# Fitting a minibinder to a YcxB-like protein

An oily surface beside a cluster of charges poses a double problem: a binder has to cover the nonpolar side chains without stranding charged ones away from water or a partner. The target here, a YcxB-like protein domain-containing protein, presented such a site on its helices.

Target sequence: MNDKIVVPKLEKGRLMEYFWAVRKMPLFQRLDKITGIALLSVIVMRNTNILKSEYWNFLLEFSGLIFFVQWLLRVEQVTKLLQADDEKFLLSKEGFLMREGMRTWKNKRLLVRKDYATIVSETSSYFVFSVRDMPDEQLQQLIQWVSEGK

Starting minibinder, 91 residues: DRRRRRIRAMVLFIAELKAEAFEDDEEIRDFLERIIRAVRRGASREELIRILIELLGVLVRREEEDPDDDDIEELINFVLYMILLLMSEDQ

The two are predicted to dock like this:
């Protein structure tokens, strides 16, 4: 046990927690910030009459398309997480085991919230697991493994 | 006209979707339900935008209190989008 930690998959009925995990991907966090800035800028340009052309409809439709595509991408990632057959995940100092093989902690983030956690990279969400029954010692050890793996 | 009805349908769809997503947050859910009721009774564009601005103020406060709450950040973006839609009703 000192060299390995086994964690259970988070219950499939906790759907909002799966959406939370997917949204922690750095790609989606950046897209949200960029989108917010863009939307605010367009509102300001409209209110100050800087944008007086027929481009208004294009900006509106493009904004809606971006939102819709972003949302569909998140749903796709959540679906992949929910459809995985694994009920437990193996974590170690070197990384974590997936069906396709061992993956290292390089460029991975561990995020913990309440009684659940996830491991993500820039463009992937790997799994969502329960830490409800995990001793604090094990959780600190996992945090250290991820931190040391860069 | 058709544009106005289309915009109002989109605002209603977004508000209903987010009211379900925030069903456990009474304050936010109550704002979203205010929007839903206002759209259904045919409220003015200005009234809808006013309610959305009030909600935006609440969301900004929530984001300051917990900057890591991505659900709030996403809702802020949807609120800004709904304001933009309503501002374009006359185009």
């Amino acid at each position: 046990m000192n060299d390995k930690i086994v964690v259970p998959k988070l219950e499939k009925g906790r759907l909002m927690e799966y959406f939370w995990a997917v949204r922690k991907m750095p790609l989606f966090q950046r897209l949200d910030k960029i989108t917010g800035i863009a939307l605010l800028s367009v509102i300001v340009m409209r209110n100050t009459n800087i944008l007086k052309s027929e481009y208004w409809n294009f900006l509106l439709e493009f904004s809606g398309l971006i939102f819709f595509v972003q949302w569909l991408l998140r749903v796709e990632q959540v679906t992949k997480l929910l459809q995985a057959d694994d009920e437990k995940f193996l974590l170690s100092k070197e990384g974590f085991l997936m069906r396709e093989g061992m993956r290292t902690w390089k460029n991975k983030r561990l995020l913990v919230r309440k009684d659940y956690a996830t491991i993500v990279s820039e463009t992937s969400s790997y799994f969502v697991f329960s830490v409800r029954d995990m001793p604090d010692e094990q959780l600190q050890q996992l945090i250290q493994w991820v931190s040391e793996g860069k | 006209d058709r544009r106005r009805r289309r915009i109002r349908a989109m605002v209603l769809f977004i508000a209903e979707l987010k009211a379900e997503a925030f069903e456990d947050d009474e304050e936010i859910r109550d704002f979203l339900e205010r929007i839903i009721r206002a759209v259904r009774r045919g409220a003015s564009r200005e009234e809808l935008i006013r309610i959305l601005i009030e909600l935006l103020g609440v969301l900004v406060r929530r984001e300051e209190e917990d900057p890591d709450d991505d659900d709030i950040e996403e809702l802020i973006n949807f609120v800004l989008y709904m304001i933009l839609l309503l501002m374009s009703e006359d185009q």

None of these binders was made or tested, and all structures and binding effects are computed predictions. Each variant was built on the running best, initially the starting design, which met the target mainly through its fourth helix.

## The middle of the fourth helix

The first variant, p.Tyr81Arg with p.Gln91Ile, scored below the starting design. Binder Tyr81 had rested against target Leu39, Gly64 and Phe67, and Gln91 against target Arg46 and Trp56. The variant could not be placed reliably, so a penalty for burying arginine's charge was only a plausible explanation.

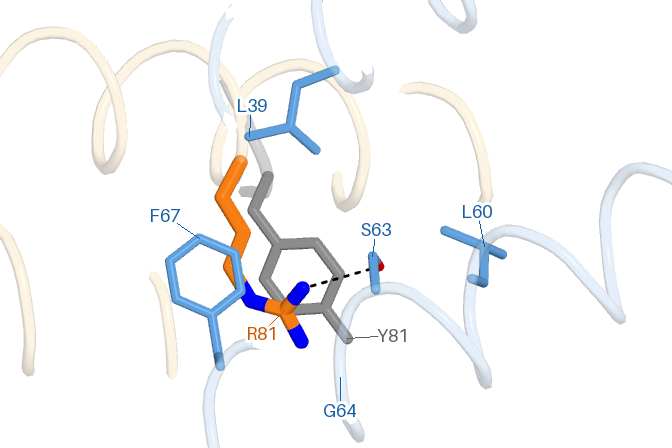
The p.Tyr81Arg mutation, with the old side chain gray, the new one orange, and target residues including Leu39, Gly64 and Phe67 blue. The close-ups each come from a single predicted structure, whose polar contacts are dashed; a bond that most other predictions lack is treated as absent in the text.

Together, p.Asp70Arg and p.Asn77His were predicted to impair binding. Binder Asp70 had formed a salt bridge with target Lys24, while Asn77 had hydrogen-bonded to the backbone of target Asp32. Both interactions may have suffered, but the new arrangement was uncertain.

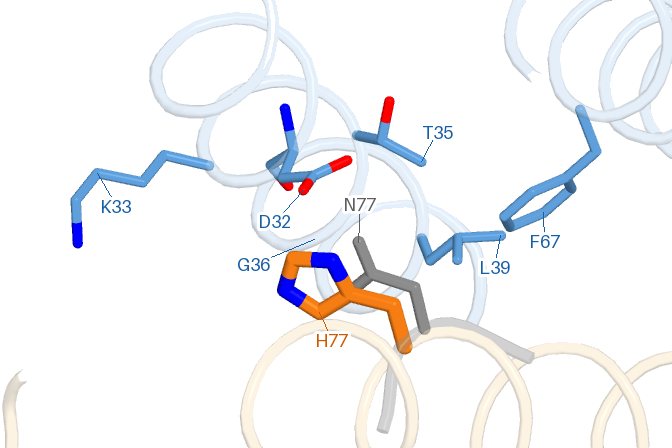
The p.Asn77His mutation beside target Asp32, Thr35 and Phe67.

The pair p.Glu74Asp and p.Phe78His scored above the starting design and became the running best. The shorter acid at binder position 74 kept its salt bridge to target Arg74 but let go of Arg23. Histidine lay against target Phe67 as phenylalanine had, and binder Glu73 gained a hydrogen bond to the backbone of target Lys33. Neither mutation could be credited alone.

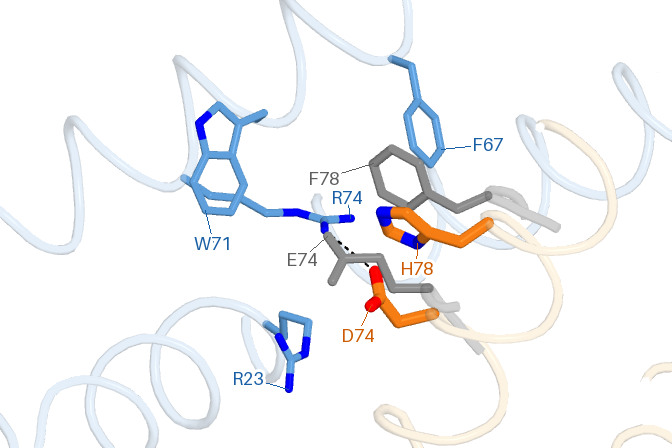
The p.Glu74Asp and p.Phe78His mutations with target Arg23, Phe67, Trp71 and Arg74.

## The nonpolar patch and its borders

Combining p.Ile72Thr, p.His78Phe and p.Met87Gln made binding less likely, by the model. Binder position 72 had no lasting target contact either way, and position 78 stayed on target Phe67. Gln87 hydrogen-bonded to target Arg46 and Asn47 but gave up methionine's packing against Ile43 and Arg46, possibly a poor exchange.

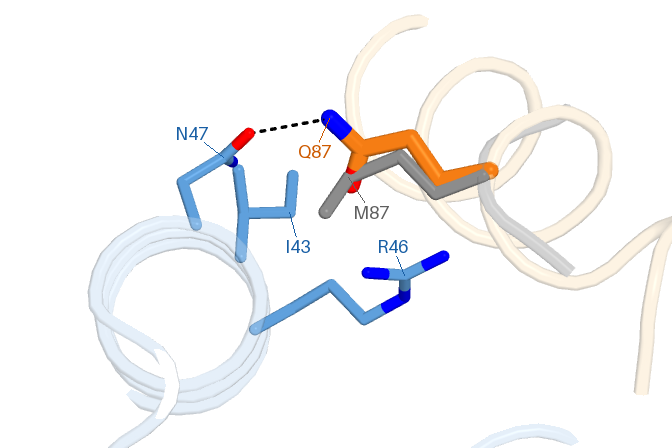
The p.Met87Gln mutation near target Ile43, Arg46 and Asn47.

A variant carrying p.Asp70Leu and p.Leu80Met scored below the running best. Binder Leu70 touched target Arg23, Lys24 and Gln29, without aspartate's salt bridge and hydrogen bond. Met80 added target Leu40 to the existing contacts with Gly36, Leu39 and Ile43. Touching more residues was evidently not enough.

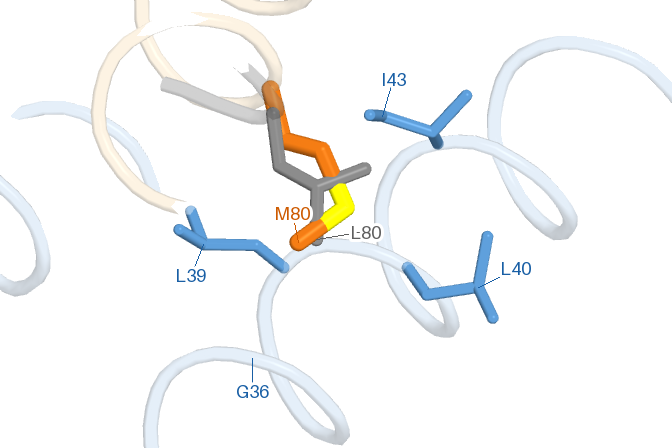
The p.Leu80Met mutation among target Gly36, Leu39, Leu40 and Ile43.

With p.Asp74Asn and p.Leu84Phe, predicted binding was impaired. Binder Asn74 lost the salt bridge to target Arg74, meeting Arg23 and Asp32 instead. Phe84 reached target Trp56, Leu59 and Ser63 but left Ile43, suggesting that the bulky ring sat differently from leucine.

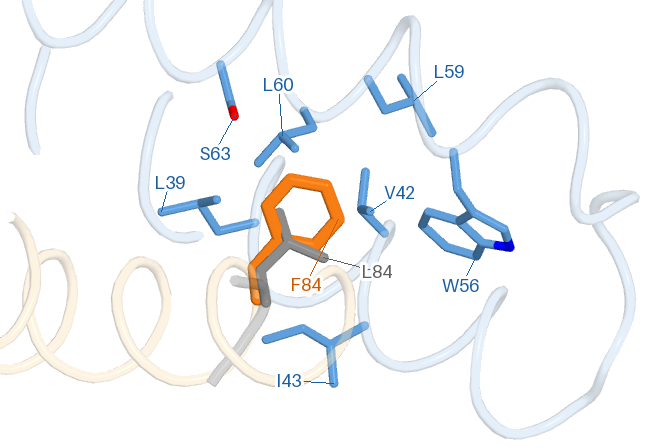
The p.Leu84Phe mutation with target Val42, Ile43, Trp56 and Leu60.

The combination of p.Asn77Arg, p.His78Tyr and p.Leu80Ser was less likely to bind, by the model. Binder Arg77 formed a salt bridge with target Asp32, though close to the positive Arg74, and Tyr78 remained on target Phe67. Ser80 retained only target Leu39, so lost nonpolar packing may have outweighed any gain.

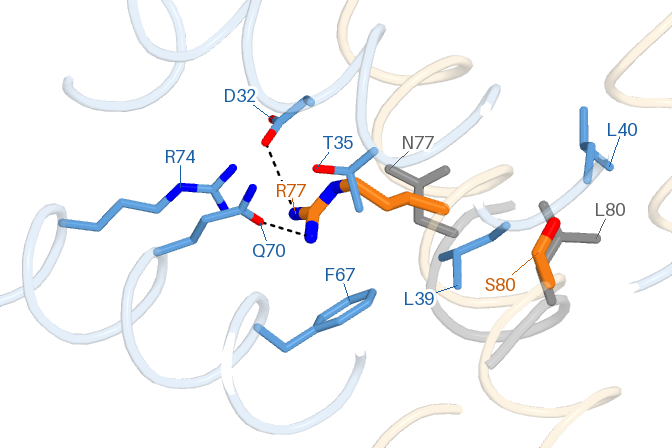
The p.Asn77Arg and p.Leu80Ser mutations near target Asp32, Leu39, Phe67 and Arg74.

Introducing p.Glu73Tyr and p.Asn77Ser gave a variant that scored far below the running best. Binder Glu73 had paired with the charge of target Lys33, and Asn77 had bonded to the backbone of target Asp32. Removing neighbouring polar anchors may have been costly, although no trustworthy complex emerged to confirm this.

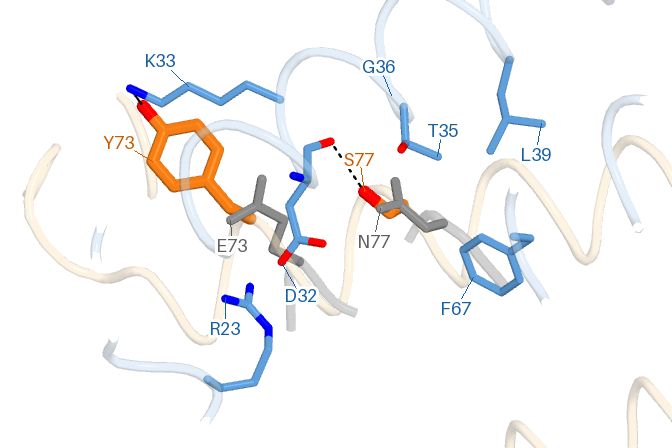
The p.Asn77Ser and p.Glu73Tyr mutations beside target Asp32, Lys33 and Phe67.

Pairing p.Leu80Met with p.Ser88Tyr was predicted to impair binding. Binder Met80 again reached target Leu40, while position 88 moved from target Trp56 to Asn57 and Leu60. Binder Arg3 lost its hydrogen bond to that same Asn57, perhaps displaced by the tyrosine.

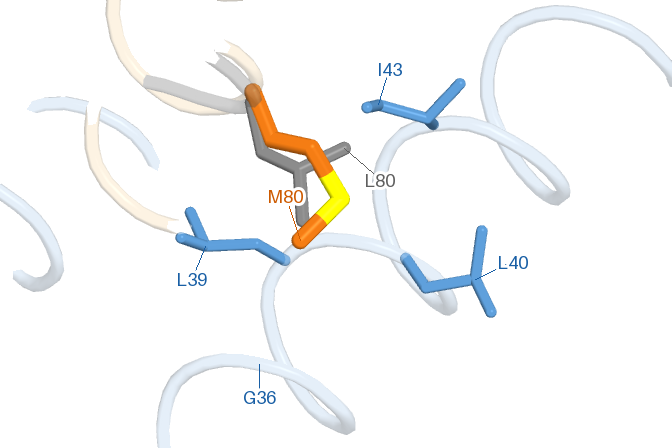
The p.Leu80Met mutation against target Gly36, Leu39, Leu40 and Ile43.

The mutations p.Asp71Glu, p.Leu80Glu and p.Tyr81Val made binding far less likely in the model. Binder Asp71 had formed salt bridges with target Arg23 and Arg113, while Leu80 and Tyr81 had covered the patch around target Leu39. The variant's position was uncertain, but an acid facing oily residues and the loss of a large ring were both plausible costs.

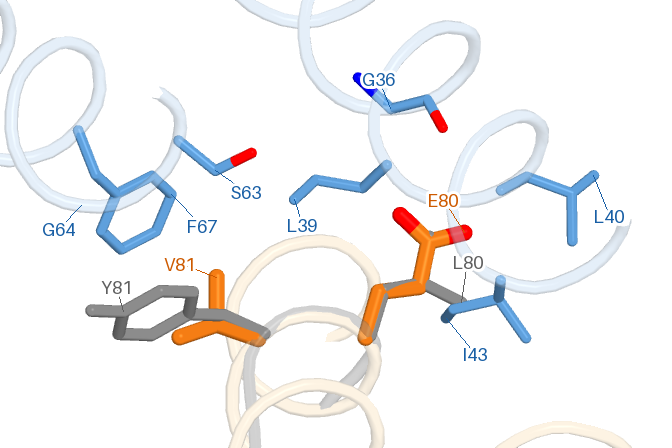
The p.Leu80Glu and p.Tyr81Val mutations, overlaid on the earlier design's pose, with target Leu39, Ile43 and Phe67.

## The charged cluster and the ends of the helix

A variant with p.Glu64Ala, p.Asp70Ala and p.Asp74Phe was predicted to improve binding, and all three mutations were carried forward. Binder position 64 had no persistent target contact before or after. Ala70 and Phe74 gave up salt bridges, with alanine settling against target Arg23 and Lys24, and the ring against target Arg23, Trp71 and Arg74. An aromatic face can stack on arginine, which may have helped. Binder Asp68 and Asp69 also gained salt bridges to target Lys24 and Arg113, respectively, while binder Asp71 lost its bridge to the latter.

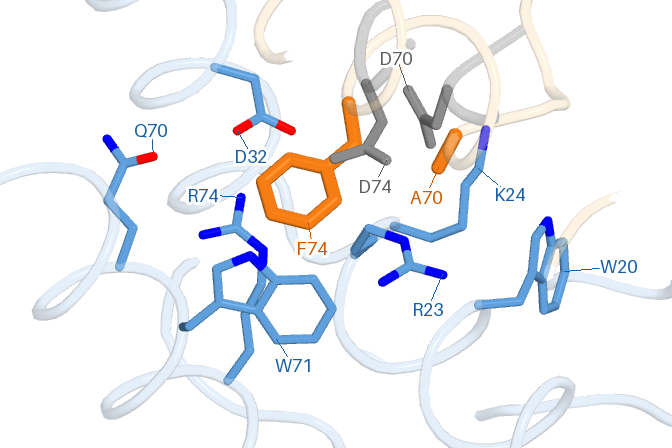
The p.Asp74Phe and p.Asp70Ala mutations with target Arg23, Lys24, Trp71 and Arg74.

Adding p.His78Tyr and p.Met87Gln left the design scoring below the new running best. Binder His78 had by now acquired a hydrogen bond to target Trp71, which tyrosine did not keep. Gln87 only grazed target Ile43 and Arg46, where methionine had packed, and binder Phe74 lost contact with target Trp71 and Arg74.

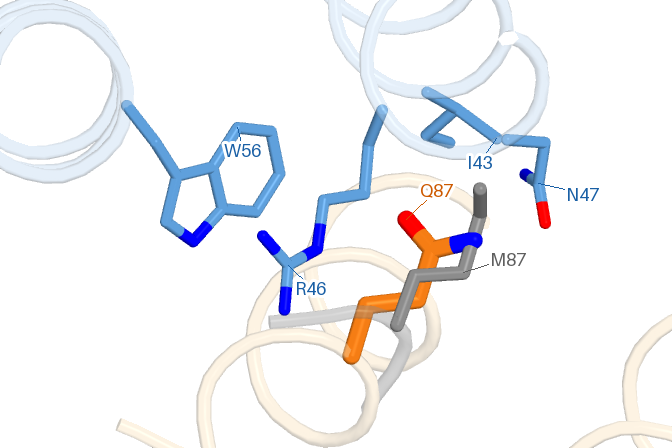
The p.Met87Gln mutation beside target Ile43, Arg46, Asn47 and Trp56.

With p.Ala21Glu and p.Asn77Lys, the design scored far above the running best and replaced it. Glu21, on the binder's first helix, leaned on target Met16, which alanine had scarcely reached. Lys77 exchanged a hydrogen bond to the backbone of target Asp32 for a salt bridge to its side chain. It also bonded to target Gln70 and lay along Thr35 and Phe67. These gains, with a new salt bridge from binder Asp24 to target Lys114, apparently outweighed the positive charge of target Arg74 close to the new lysine.

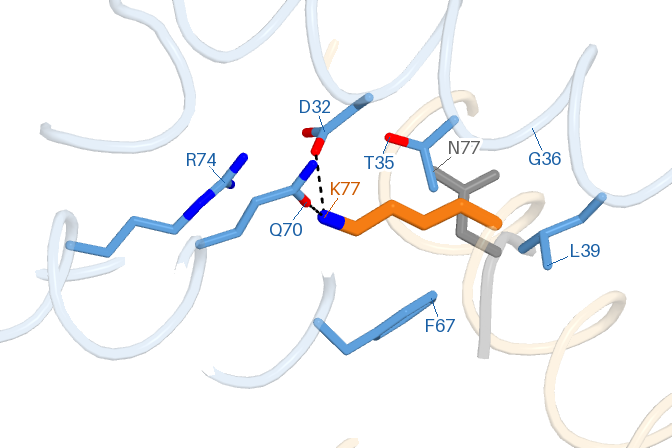
The p.Asn77Lys mutation among target Asp32, Thr35, Phe67, Gln70 and Arg74.

The pair p.Ala70Lys and p.Lys77Leu was predicted to impair binding greatly. Binder position 70 still touched target Gln29, though now carrying a positive charge into a basic region. Leu77 kept the packing against target Asp32, Thr35 and Phe67 but could form neither the salt bridge nor the hydrogen bond, suggesting that lysine's charged tip mattered.

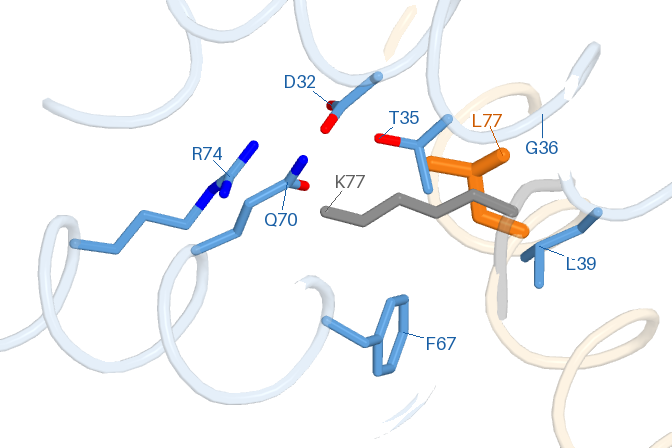
The p.Lys77Leu mutation among target Asp32, Thr35, Phe67 and Gln70.

By the model, p.Asp68Tyr with p.Asp71Glu was less likely to bind. In the binder's loop, Tyr68 merely brushed target Gln29, losing a backbone hydrogen bond. Binder Asp71 had bridged to target Arg23, Lys24 and Arg113, whereas the longer glutamate kept only Arg23. Keeping a charge did not guarantee keeping its partners.

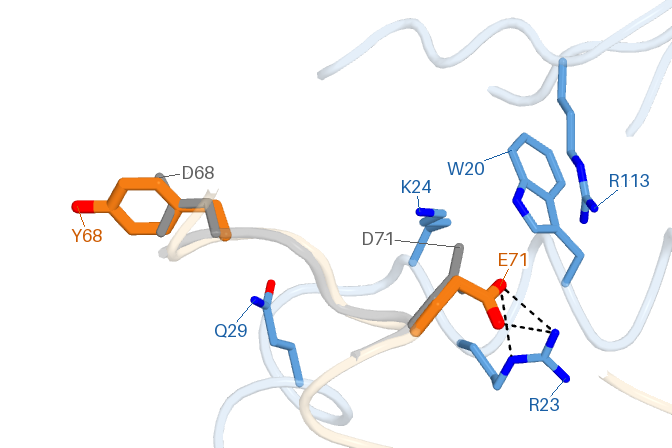
The p.Asp71Glu and p.Asp68Tyr mutations near target Arg23, Lys24, Gln29 and Arg113.

A variant bearing p.Asp71Gln and p.Phe74Asp scored far below the running best. Binder Gln71 touched target Trp20 and hydrogen-bonded to Arg113, but made no salt bridges. Binder Asp74 paired with target Arg23 and Arg74, yet sat near the negative Asp32. That repulsion, the missing ring and the lost charge at position 71 could all have contributed.

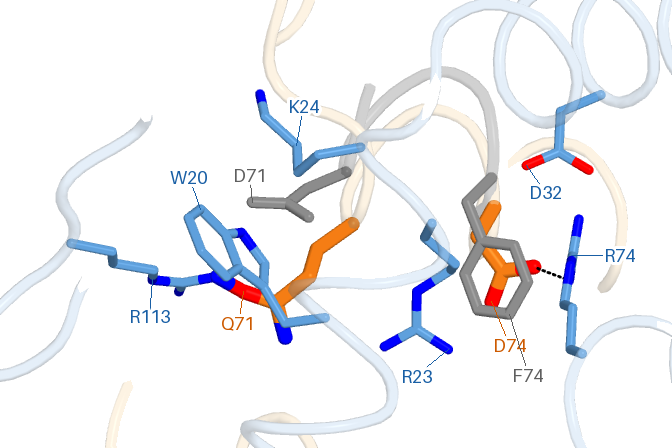
The p.Phe74Asp and p.Asp71Gln mutations with target Trp20, Arg23, Asp32, Arg74 and Arg113.

## The whole interface

The best design overall carried p.Ala21Glu, p.Glu64Ala, p.Asp70Ala, p.Glu74Phe, p.Asn77Lys and p.Phe78His relative to the start. It scored far above the starting design, and its interface was predicted with confidence.

Final sequence: DRRRRRIRAMVLFIAELKAEEFEDDEEIRDFLERIIRAVRRGASREELIRILIELLGVLVRREAEDPDDADIEFLIKHVLYMILLLMSEDQ

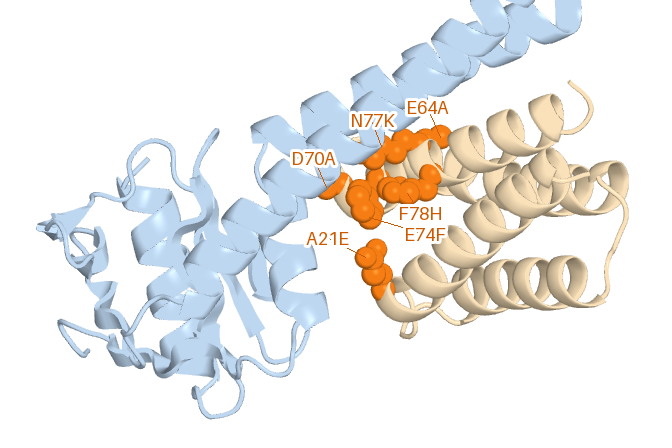
The whole final complex, with the target pale blue, the binder pale orange, and side chains that differ from the start as orange spheres.

Because every variant combined mutations, preferences at single positions remained inferences. On the nonpolar patch, the predictions favored keeping binder Leu80, Tyr81, Leu84 and Met87 over target Leu39, Ile43, Trp56, Leu60 and Phe67, with a small serine at binder position 88. Variants with charged or small polar replacements there, or with added rings, all scored lower.

At the charged cluster, the predictions favored a short acid at binder position 71, an aromatic ring at 74 against the target's arginines, and lysine at 77 reaching target Asp32. Binder Ala70, Glu73 and His78 accompanied these, with Glu21 extending the interface to target Met16. The changes to avoid, by the model, included placing a positive charge at binder position 70, lengthening or neutralizing the acid at 71, and removing the charged tip at 77.